# Fitting a helical minibinder to a Streptomyces STAS domain

A protein surface that mixes oily side chains with charged and polar groups sets a binder a chemical problem. Covering methionine and leucine is favorable, but nearby arginines, serines and backbone groups need new partners if they are to give up their water. The target here, a STAS domain-containing protein from Streptomyces, presents such a mixture on a largely helical face.

The target sequence is: MTPNPPPFTLTVETHASWCVVRVAGDLDYETCDELVDTVVARLTGCSDLDGPPSDLRLNFAELHSVDSMGLSALLMIRRRTDRAGVRLHLDERPGVLERLLDMTGTLGYLTAPCRHAAGHERPGTG

The starting design, a 66-residue minibinder, is: MSKEDREFLQEPYKQLLKYVKKMLENGDIKSKIDLGQVSILISAAKRIDFDDSKEYKEVVKLYKAN

This is the structural model for those sequences.
Amino acid sequence: MTPNPPPFTLTVETHASWCVVRVAGDLDYETCDELVDTVVARLTGCSDLDGPPSDLRLNFAELHSVDSMGLSALLMIRRRTDRAGVRLHLDERPGVLERLLDMTGTLGYLTAPCRHAAGHERPGTG
Amino acid sequence: MSKEDREFLQEPYKQLLKYVKKMLENGDIKSKIDLGQVSILISAAKRIDFDDSKEYKEVVKLYKAN
């Protein structure tokens, strides 16, 4: 059953100030909502513990495929991290992801500095 | 996918479709864009209810010409 499609798997690694979500398998129509839900859960954090991270790293080293539905998930994630003041990183992007981001012109938006995060250190001038 | 998510995605998809339209018009599609990915983008745009827009319709027309 090879290519036994690699199962879609999300692995969450929590550190003091950053969170890593490793995305394995196919990021598409069937799986994109799971990624968004996982990220949103981490961004809203358990209020009785550490709170939301300062950085969220999506690691794509084991990403097998991605399509425009997966891109929608990344866009929604970018919106959520921007609103939460969390820096988003797209780590270890394979060629399939690089080509999609290039084709759609979205890499700059997805990797731009968070406008809200800069606001945590807003100048006191005003 | 919620209604709020679909509304949020309208503007990003407008920009995506405008970008892809330029690539298709310039004939750059075979050198930089996979037509299979354009097909998937068209389907995704319809799923978020962006299929009444001119940007969508123009890309569909150009896609079918290839």

Every structure and outcome below is a computed prediction about the interface, and none has been checked by experiment. Each round tests one or more swaps in the binder against the working design, meaning the best variant so far.

## Round 1: F8->E/D34->L

The pair F8->E/D34->L is predicted to impair binding. It trades an aromatic ring for an acid in the binder's first helix, and an acid for a hydrocarbon in its second. Neither the start nor this variant can be placed reliably on the target, so contacts cannot explain the result.

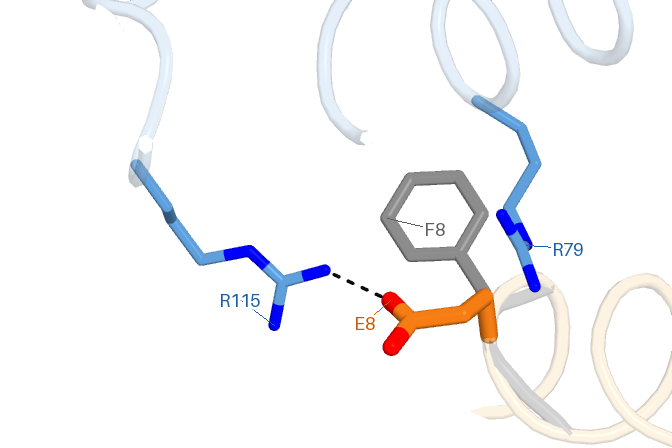
F8->E near target R79 and R115, with the old binder laid onto the new pose; the old side chain is gray, the new one orange and the target's residues blue. In every panel, a dashed line is a polar contact in that particular model; the text goes by what most predictions agree on, which may be fewer bonds.

## Round 2: R47->W

With R47->W, the design is expected to be a weaker binder. A flexible, positively charged side chain in helix 2 becomes a broad, rigid ring system. The docking is uncertain both before and after, which leaves the cause open.

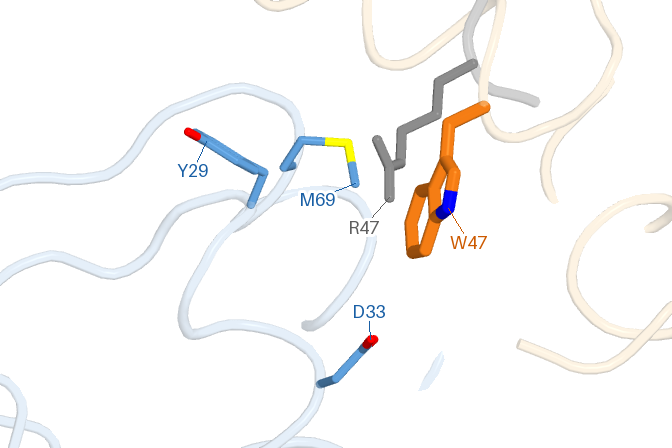
R47->W with target Y29, D33 and M69.

## Round 3: L41->N

The swap L41->N leaves predicted binding about the same, and it is not kept. Asparagine brings a polar amide to helix 2 in place of leucine's hydrocarbon. Since neither version has a well-defined interface, the tie says little about what this position needs.

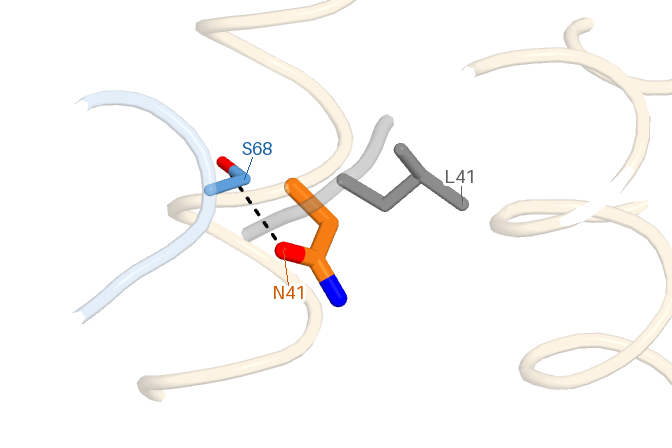
L41->N beside target S68.

## Round 4: L9->R/L41->F

Together, L9->R/L41->F give a predicted loss. Helix 1 acquires a positive charge and helix 2 a bulkier hydrophobic group. Either could be responsible, and there is no trustworthy bound structure to consult.

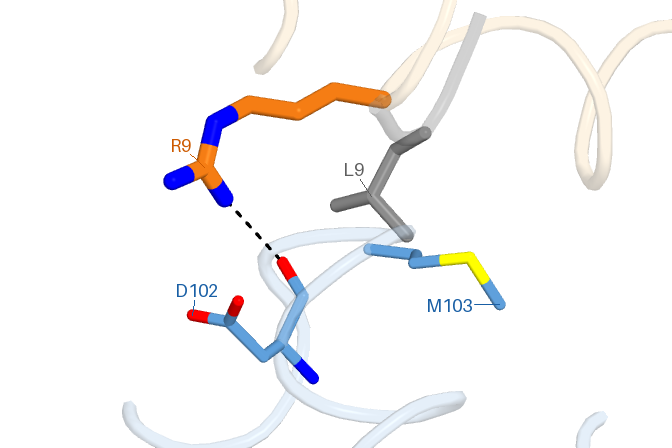
L9->R near target D102 and M103, with the old binder laid onto the new pose.

## Round 5: A44->L

Predicted binding is weaker after A44->L. Both residues suit a helix, but leucine demands more room than alanine's methyl group. Crowding at this spot in helix 2 is possible, though it remains a guess while the binder's placement is unresolved.

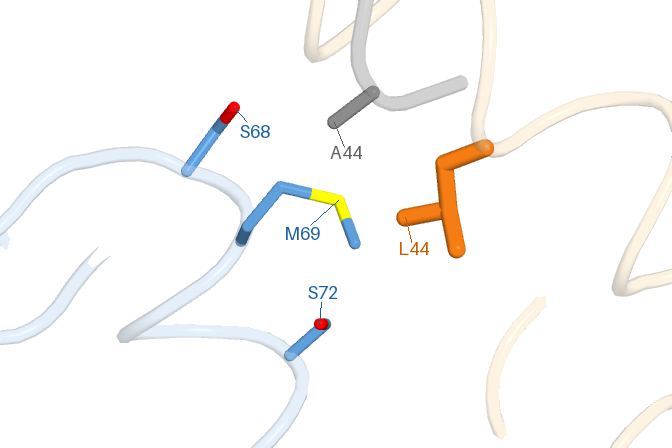
A44->L with target S68, M69 and S72.

## Round 6: D5->I/L41->E

The combination D5->I/L41->E is predicted to impair binding. It removes an acid from helix 1 and adds one to helix 2. Again the models offer no dependable contacts, and the start remains the working design.

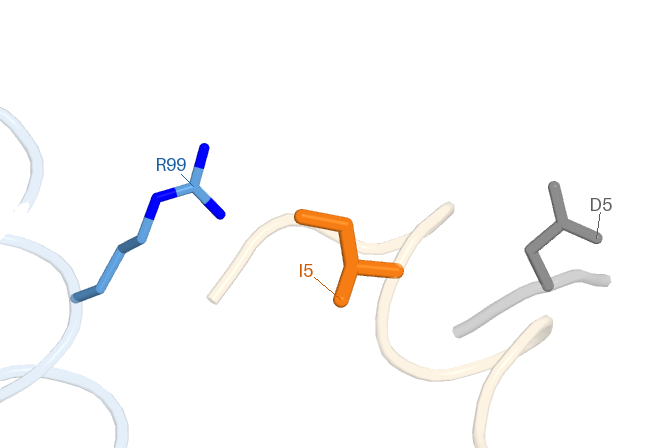
D5->I near target R99, with the old binder laid onto the new pose.

## Round 7: Q15->G/L16->A

The pair Q15->G/L16->A gives a large predicted gain. Both swaps shrink neighboring side chains in helix 1, and the binder now settles into a well-defined position. Its A16 rests against target T104, while its G15 only grazes that threonine.

A plausible reading is that the larger side chains keep the helix from approaching closely. Glycine usually costs helix stability, so any room it creates may come at a price. Neither swap is tested alone, so the credit belongs to the pair, and both enter the working design.

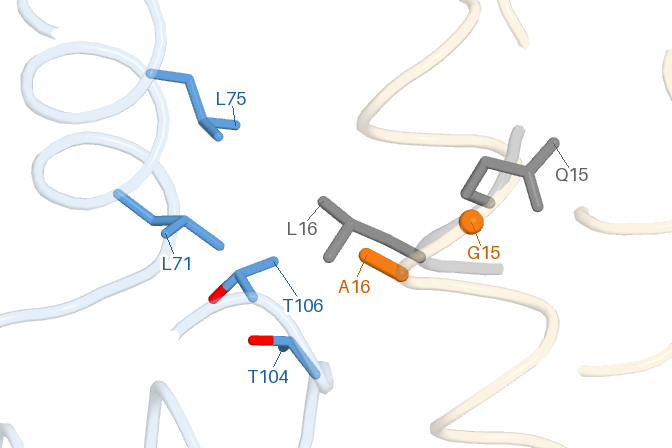
Q15->G/L16->A with target L71, L75, T104 and T106.

## Round 8: F8->Q

With F8->Q, the design is expected to be a much weaker binder. In the working design, the F8 ring on helix 1 lies against target L75, M76 and R79. That setting suits phenylalanine, since even arginine offers a hydrocarbon stem. Glutamine is smaller and polar, so it probably covers this patch poorly, and the variant no longer docks in a reliable way.

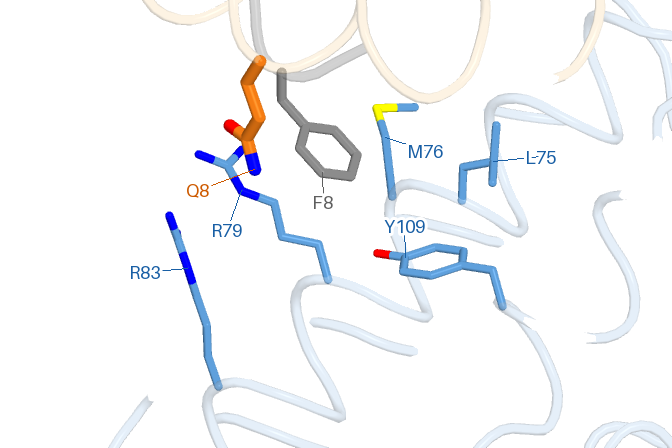
F8->Q with target L75, M76, R79, R83 and Y109, the variant laid onto the earlier design's pose.

## Round 9: L41->Q

A large predicted loss follows L41->Q. The binder's L41 sits against target S68, and with glutamine there the whole placement becomes uncertain. Leucine may help seat helix 2 by filling space without burying an unpaired polar group. The similar swap to asparagine makes no clear difference in round 3, perhaps because that design has no settled interface to lose.

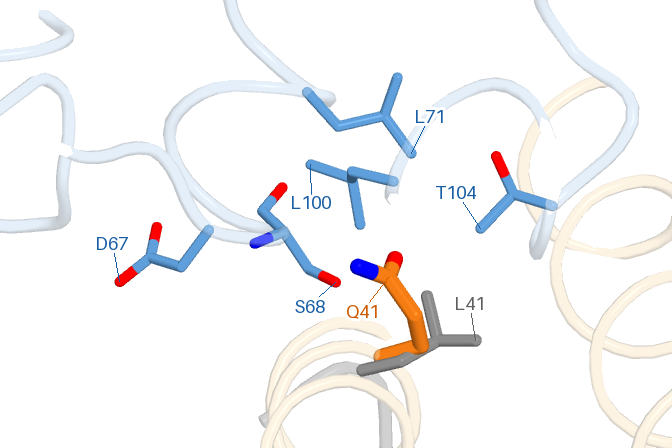
L41->Q with target D67, S68, L71, L100 and T104, the variant laid onto the earlier design's pose.

## Round 10: E4->L

Predicted binding is far weaker with E4->L. Near the beginning of helix 1, the binder's E4 forms a salt bridge with target R79, whereas leucine finds no consistent partner on the target. This single swap suggests that pairing a charge with the arginine helps hold this end of the helix in place.

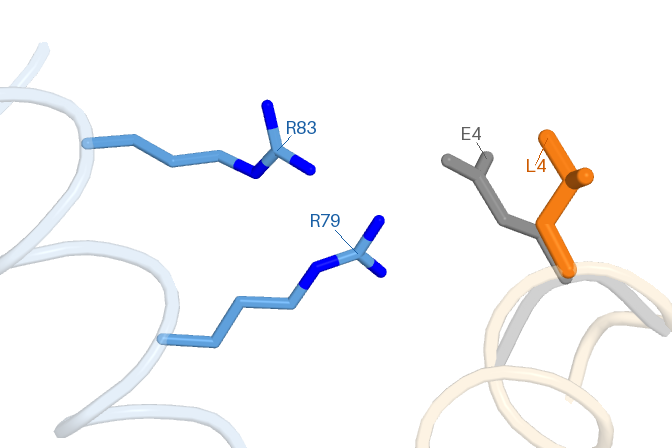
E4->L with target R79 and R83.

## Round 11: F8->D

The swap F8->D is predicted to impair binding. Aspartate keeps contact with target R79 and forms salt bridges to it and to target R83, but gives up the ring's contacts with target L75 and M76.

The rest of the interface shifts too. Binder D5 pairs with target R80, binder P12 meets target Y109, and binder Y13 leans on target L71. Meanwhile the binder loses the E4 salt bridge to target R79, the Y13 hydrogen bond to the backbone of target S68, and the A16 contact with target T104. The new charge pairs apparently do not repay these losses.

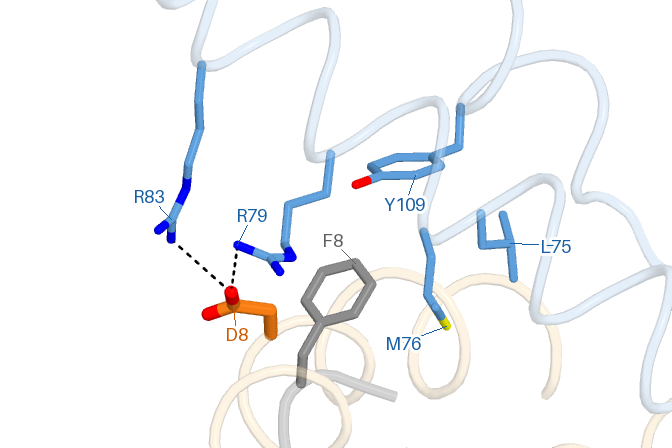
F8->D with target L75, M76, R79, R83 and Y109.

## Round 12: M23->K/Q37->H

Making M23->K/Q37->H brings a large predicted loss. In helix 1, lysine still touches target M103, as methionine does. In helix 2, Q37 hydrogen-bonds to the backbone of target V66, while histidine lies against target R99 and L100 instead.

Binder Y13 moves its hydrogen bond from the backbone of target S68 to that of S72, and meets target L71 and L75. Binder L9 and A16 part from target S72 and T104, respectively. The missing bond at position 37 may be costly, as may a charge beside the target's methionine, but the two effects cannot be separated.

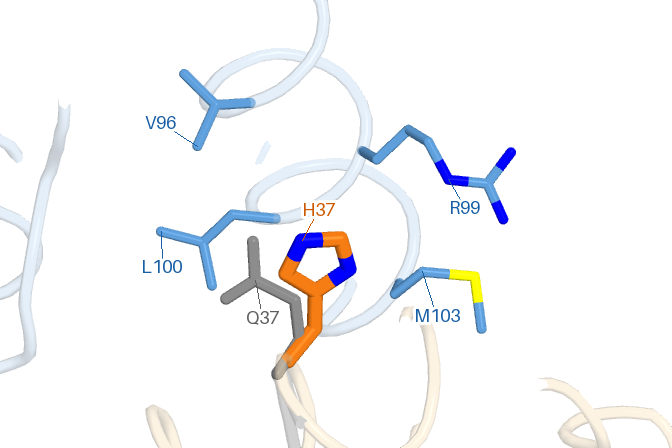
Q37->H with target V96, R99, L100 and M103, the old binder laid onto the new pose.

## Round 13: F8->E

On its own, F8->E is expected to make a weaker binder. Glutamate touches target R79 and forms a salt bridge with it, but does not replace the ring against target L75 and M76. The contacts gained and lost elsewhere match those of round 11.

Glutamine, aspartate and glutamate all fall short of phenylalanine, which points to a need for hydrophobic cover here. The acids cost less than glutamine, possibly because pairing with arginine offers partial compensation.

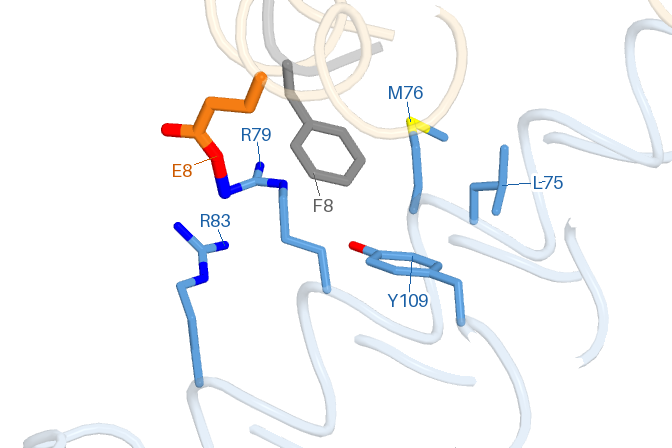
F8->E with target L75, M76, R79, R83 and Y109.

## Round 14: E4->Q/R47->H

The pair E4->Q/R47->H is predicted to impair binding severely. Glutamine keeps the shape of E4 but lacks the charge for its salt bridge to target R79. Histidine lacks the reach of R47, which lies against target Y29 and M69. The variant has no dependable placement. This agrees with round 10, although either swap could contribute.

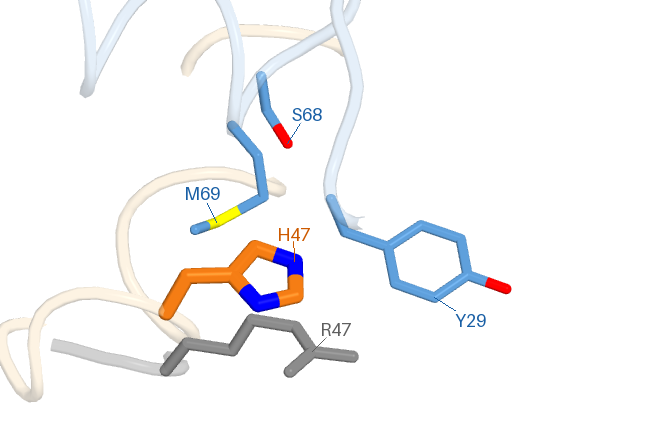
R47->H with target Y29, S68 and M69.

## Round 15: Y19->N

Predicted binding is stronger with Y19->N. The tyrosine in helix 1 rests on target M103, T104 and G105, where a target helix gives way to a loop. Asparagine still touches target T104 and adds hydrogen bonds to the backbone of target D102 and M103, while binder V20 loses contact with that threonine.

Carbonyl groups at the end of a helix often lack partners within it, so a short amide that donates hydrogen bonds plausibly suits this spot better than a large ring. N19 joins G15 and A16 in the working design.

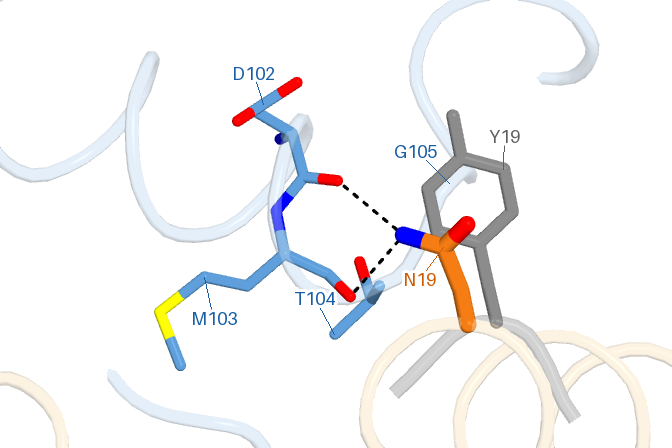
Y19->N with target D102, M103, T104 and G105.

## Round 16: I40->S

After I40->S, predicted binding is essentially unchanged. Isoleucine on helix 2 touches target D67, whereas serine hydrogen-bonds to the backbone of target S68. The backbone of binder L41 also bonds to target S68, and binder Q37 trades contact with target D67 for M103. These changes seem to balance, and the working design keeps I40.

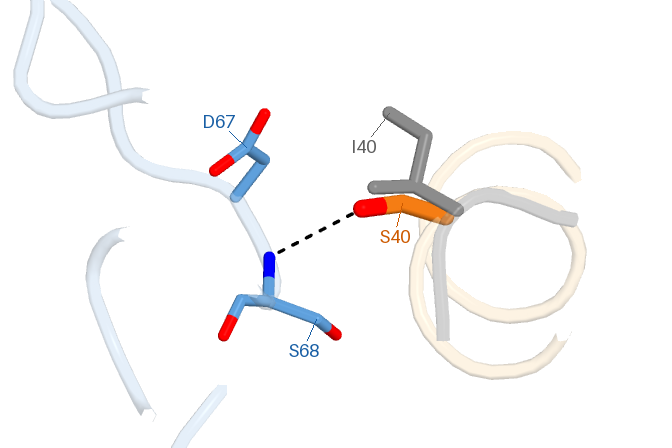
I40->S with target D67 and S68.

## Round 17: D28->E/Q37->W

The D28->E/Q37->W variant is expected to be a far weaker binder. In the binder's loop, D28 makes a backbone hydrogen bond to target R99, which glutamate scarcely reaches. Tryptophan at position 37 spreads over target V66, V96, L100 and M103, but gives up glutamine's bond to the V66 backbone and its contact with target D67. The distant salt bridge from binder E4 to target R79 also disappears.

Added hydrophobic contact does not appear to offset these polar losses. Both replacements of Q37 lose its hydrogen bond and fare badly, but each comes with another swap, so its importance remains an inference.

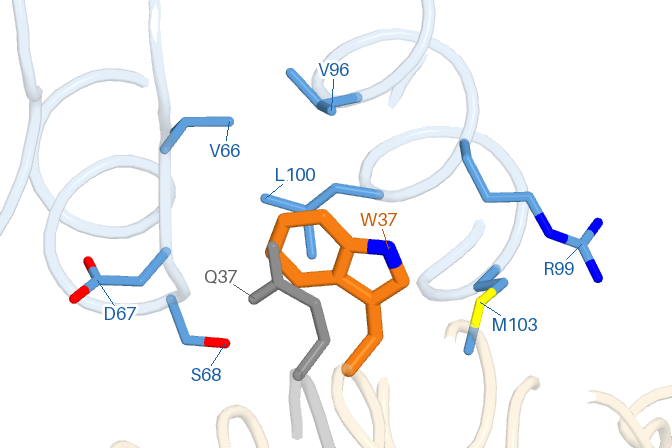
Q37->W among target V66, D67, V96, R99, L100 and M103.

## Round 18: R47->K

The swap R47->K makes no appreciable difference to predicted binding. Lysine keeps the contact with target M69 but not with target Y29, and binder A44 loses touch with target S68. Another long, flexible, positive side chain seems adequate here. The working design retains R47.

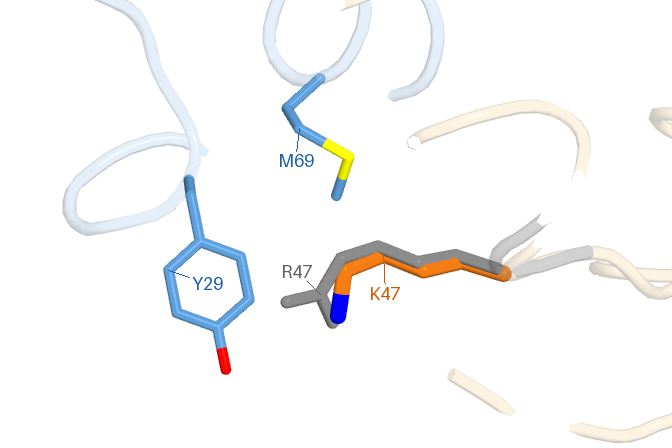
R47->K with target Y29 and M69.

## The final design: Q15->G/L16->A/Y19->N

The best design overall is the one from round 15, carrying Q15->G/L16->A/Y19->N. It has a confidently modelled interface and is expected to be a much stronger binder than the start.

Its sequence is: MSKEDREFLQEPYKGALKNVKKMLENGDIKSKIDLGQVSILISAAKRIDFDDSKEYKEVVKLYKAN

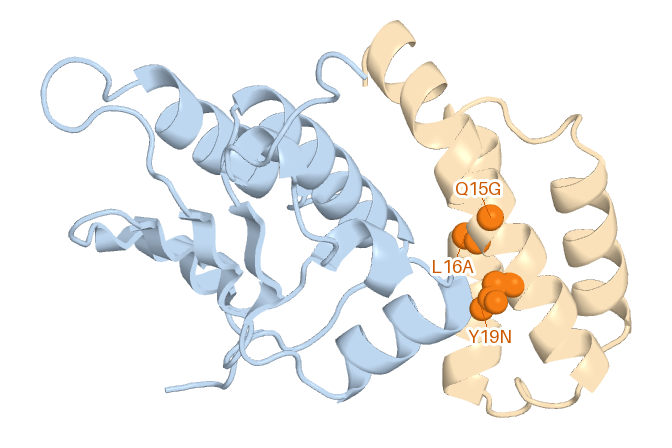
The whole final complex, with the target pale blue, the binder pale orange and the side chains changed by Q15->G/L16->A/Y19->N as orange spheres.

## What this target wants from a binder

Along the binder's first helix, the predictions favor an acid at position 4, facing target R79 and R83, and a hydrophobic ring at position 8, covering target L75 and M76. Binder L9 and P12 extend that cover, and binder Y13 hydrogen-bonds to target S68 and S72. Near target T104, the favored arrangement is a small pair at positions 15 and 16, followed by a short amide at 19 that bonds to the target's backbone.

In the second helix, the predictions favor leucine over glutamine at 41, accept isoleucine or serine at 40, and accept arginine or lysine at 47. The case for keeping binder M23, D28 and Q37 is less certain because it rests on paired swaps, and the case for a small residue at 44 comes from a design with no settled placement.

The predictions argue against polar replacements for the ring at 8, removing the charge at 4, and restoring bulk at 15 and 16 together. They also caution against pursuing new salt bridges or broader hydrophobic contact when the price is an existing, well-matched interaction.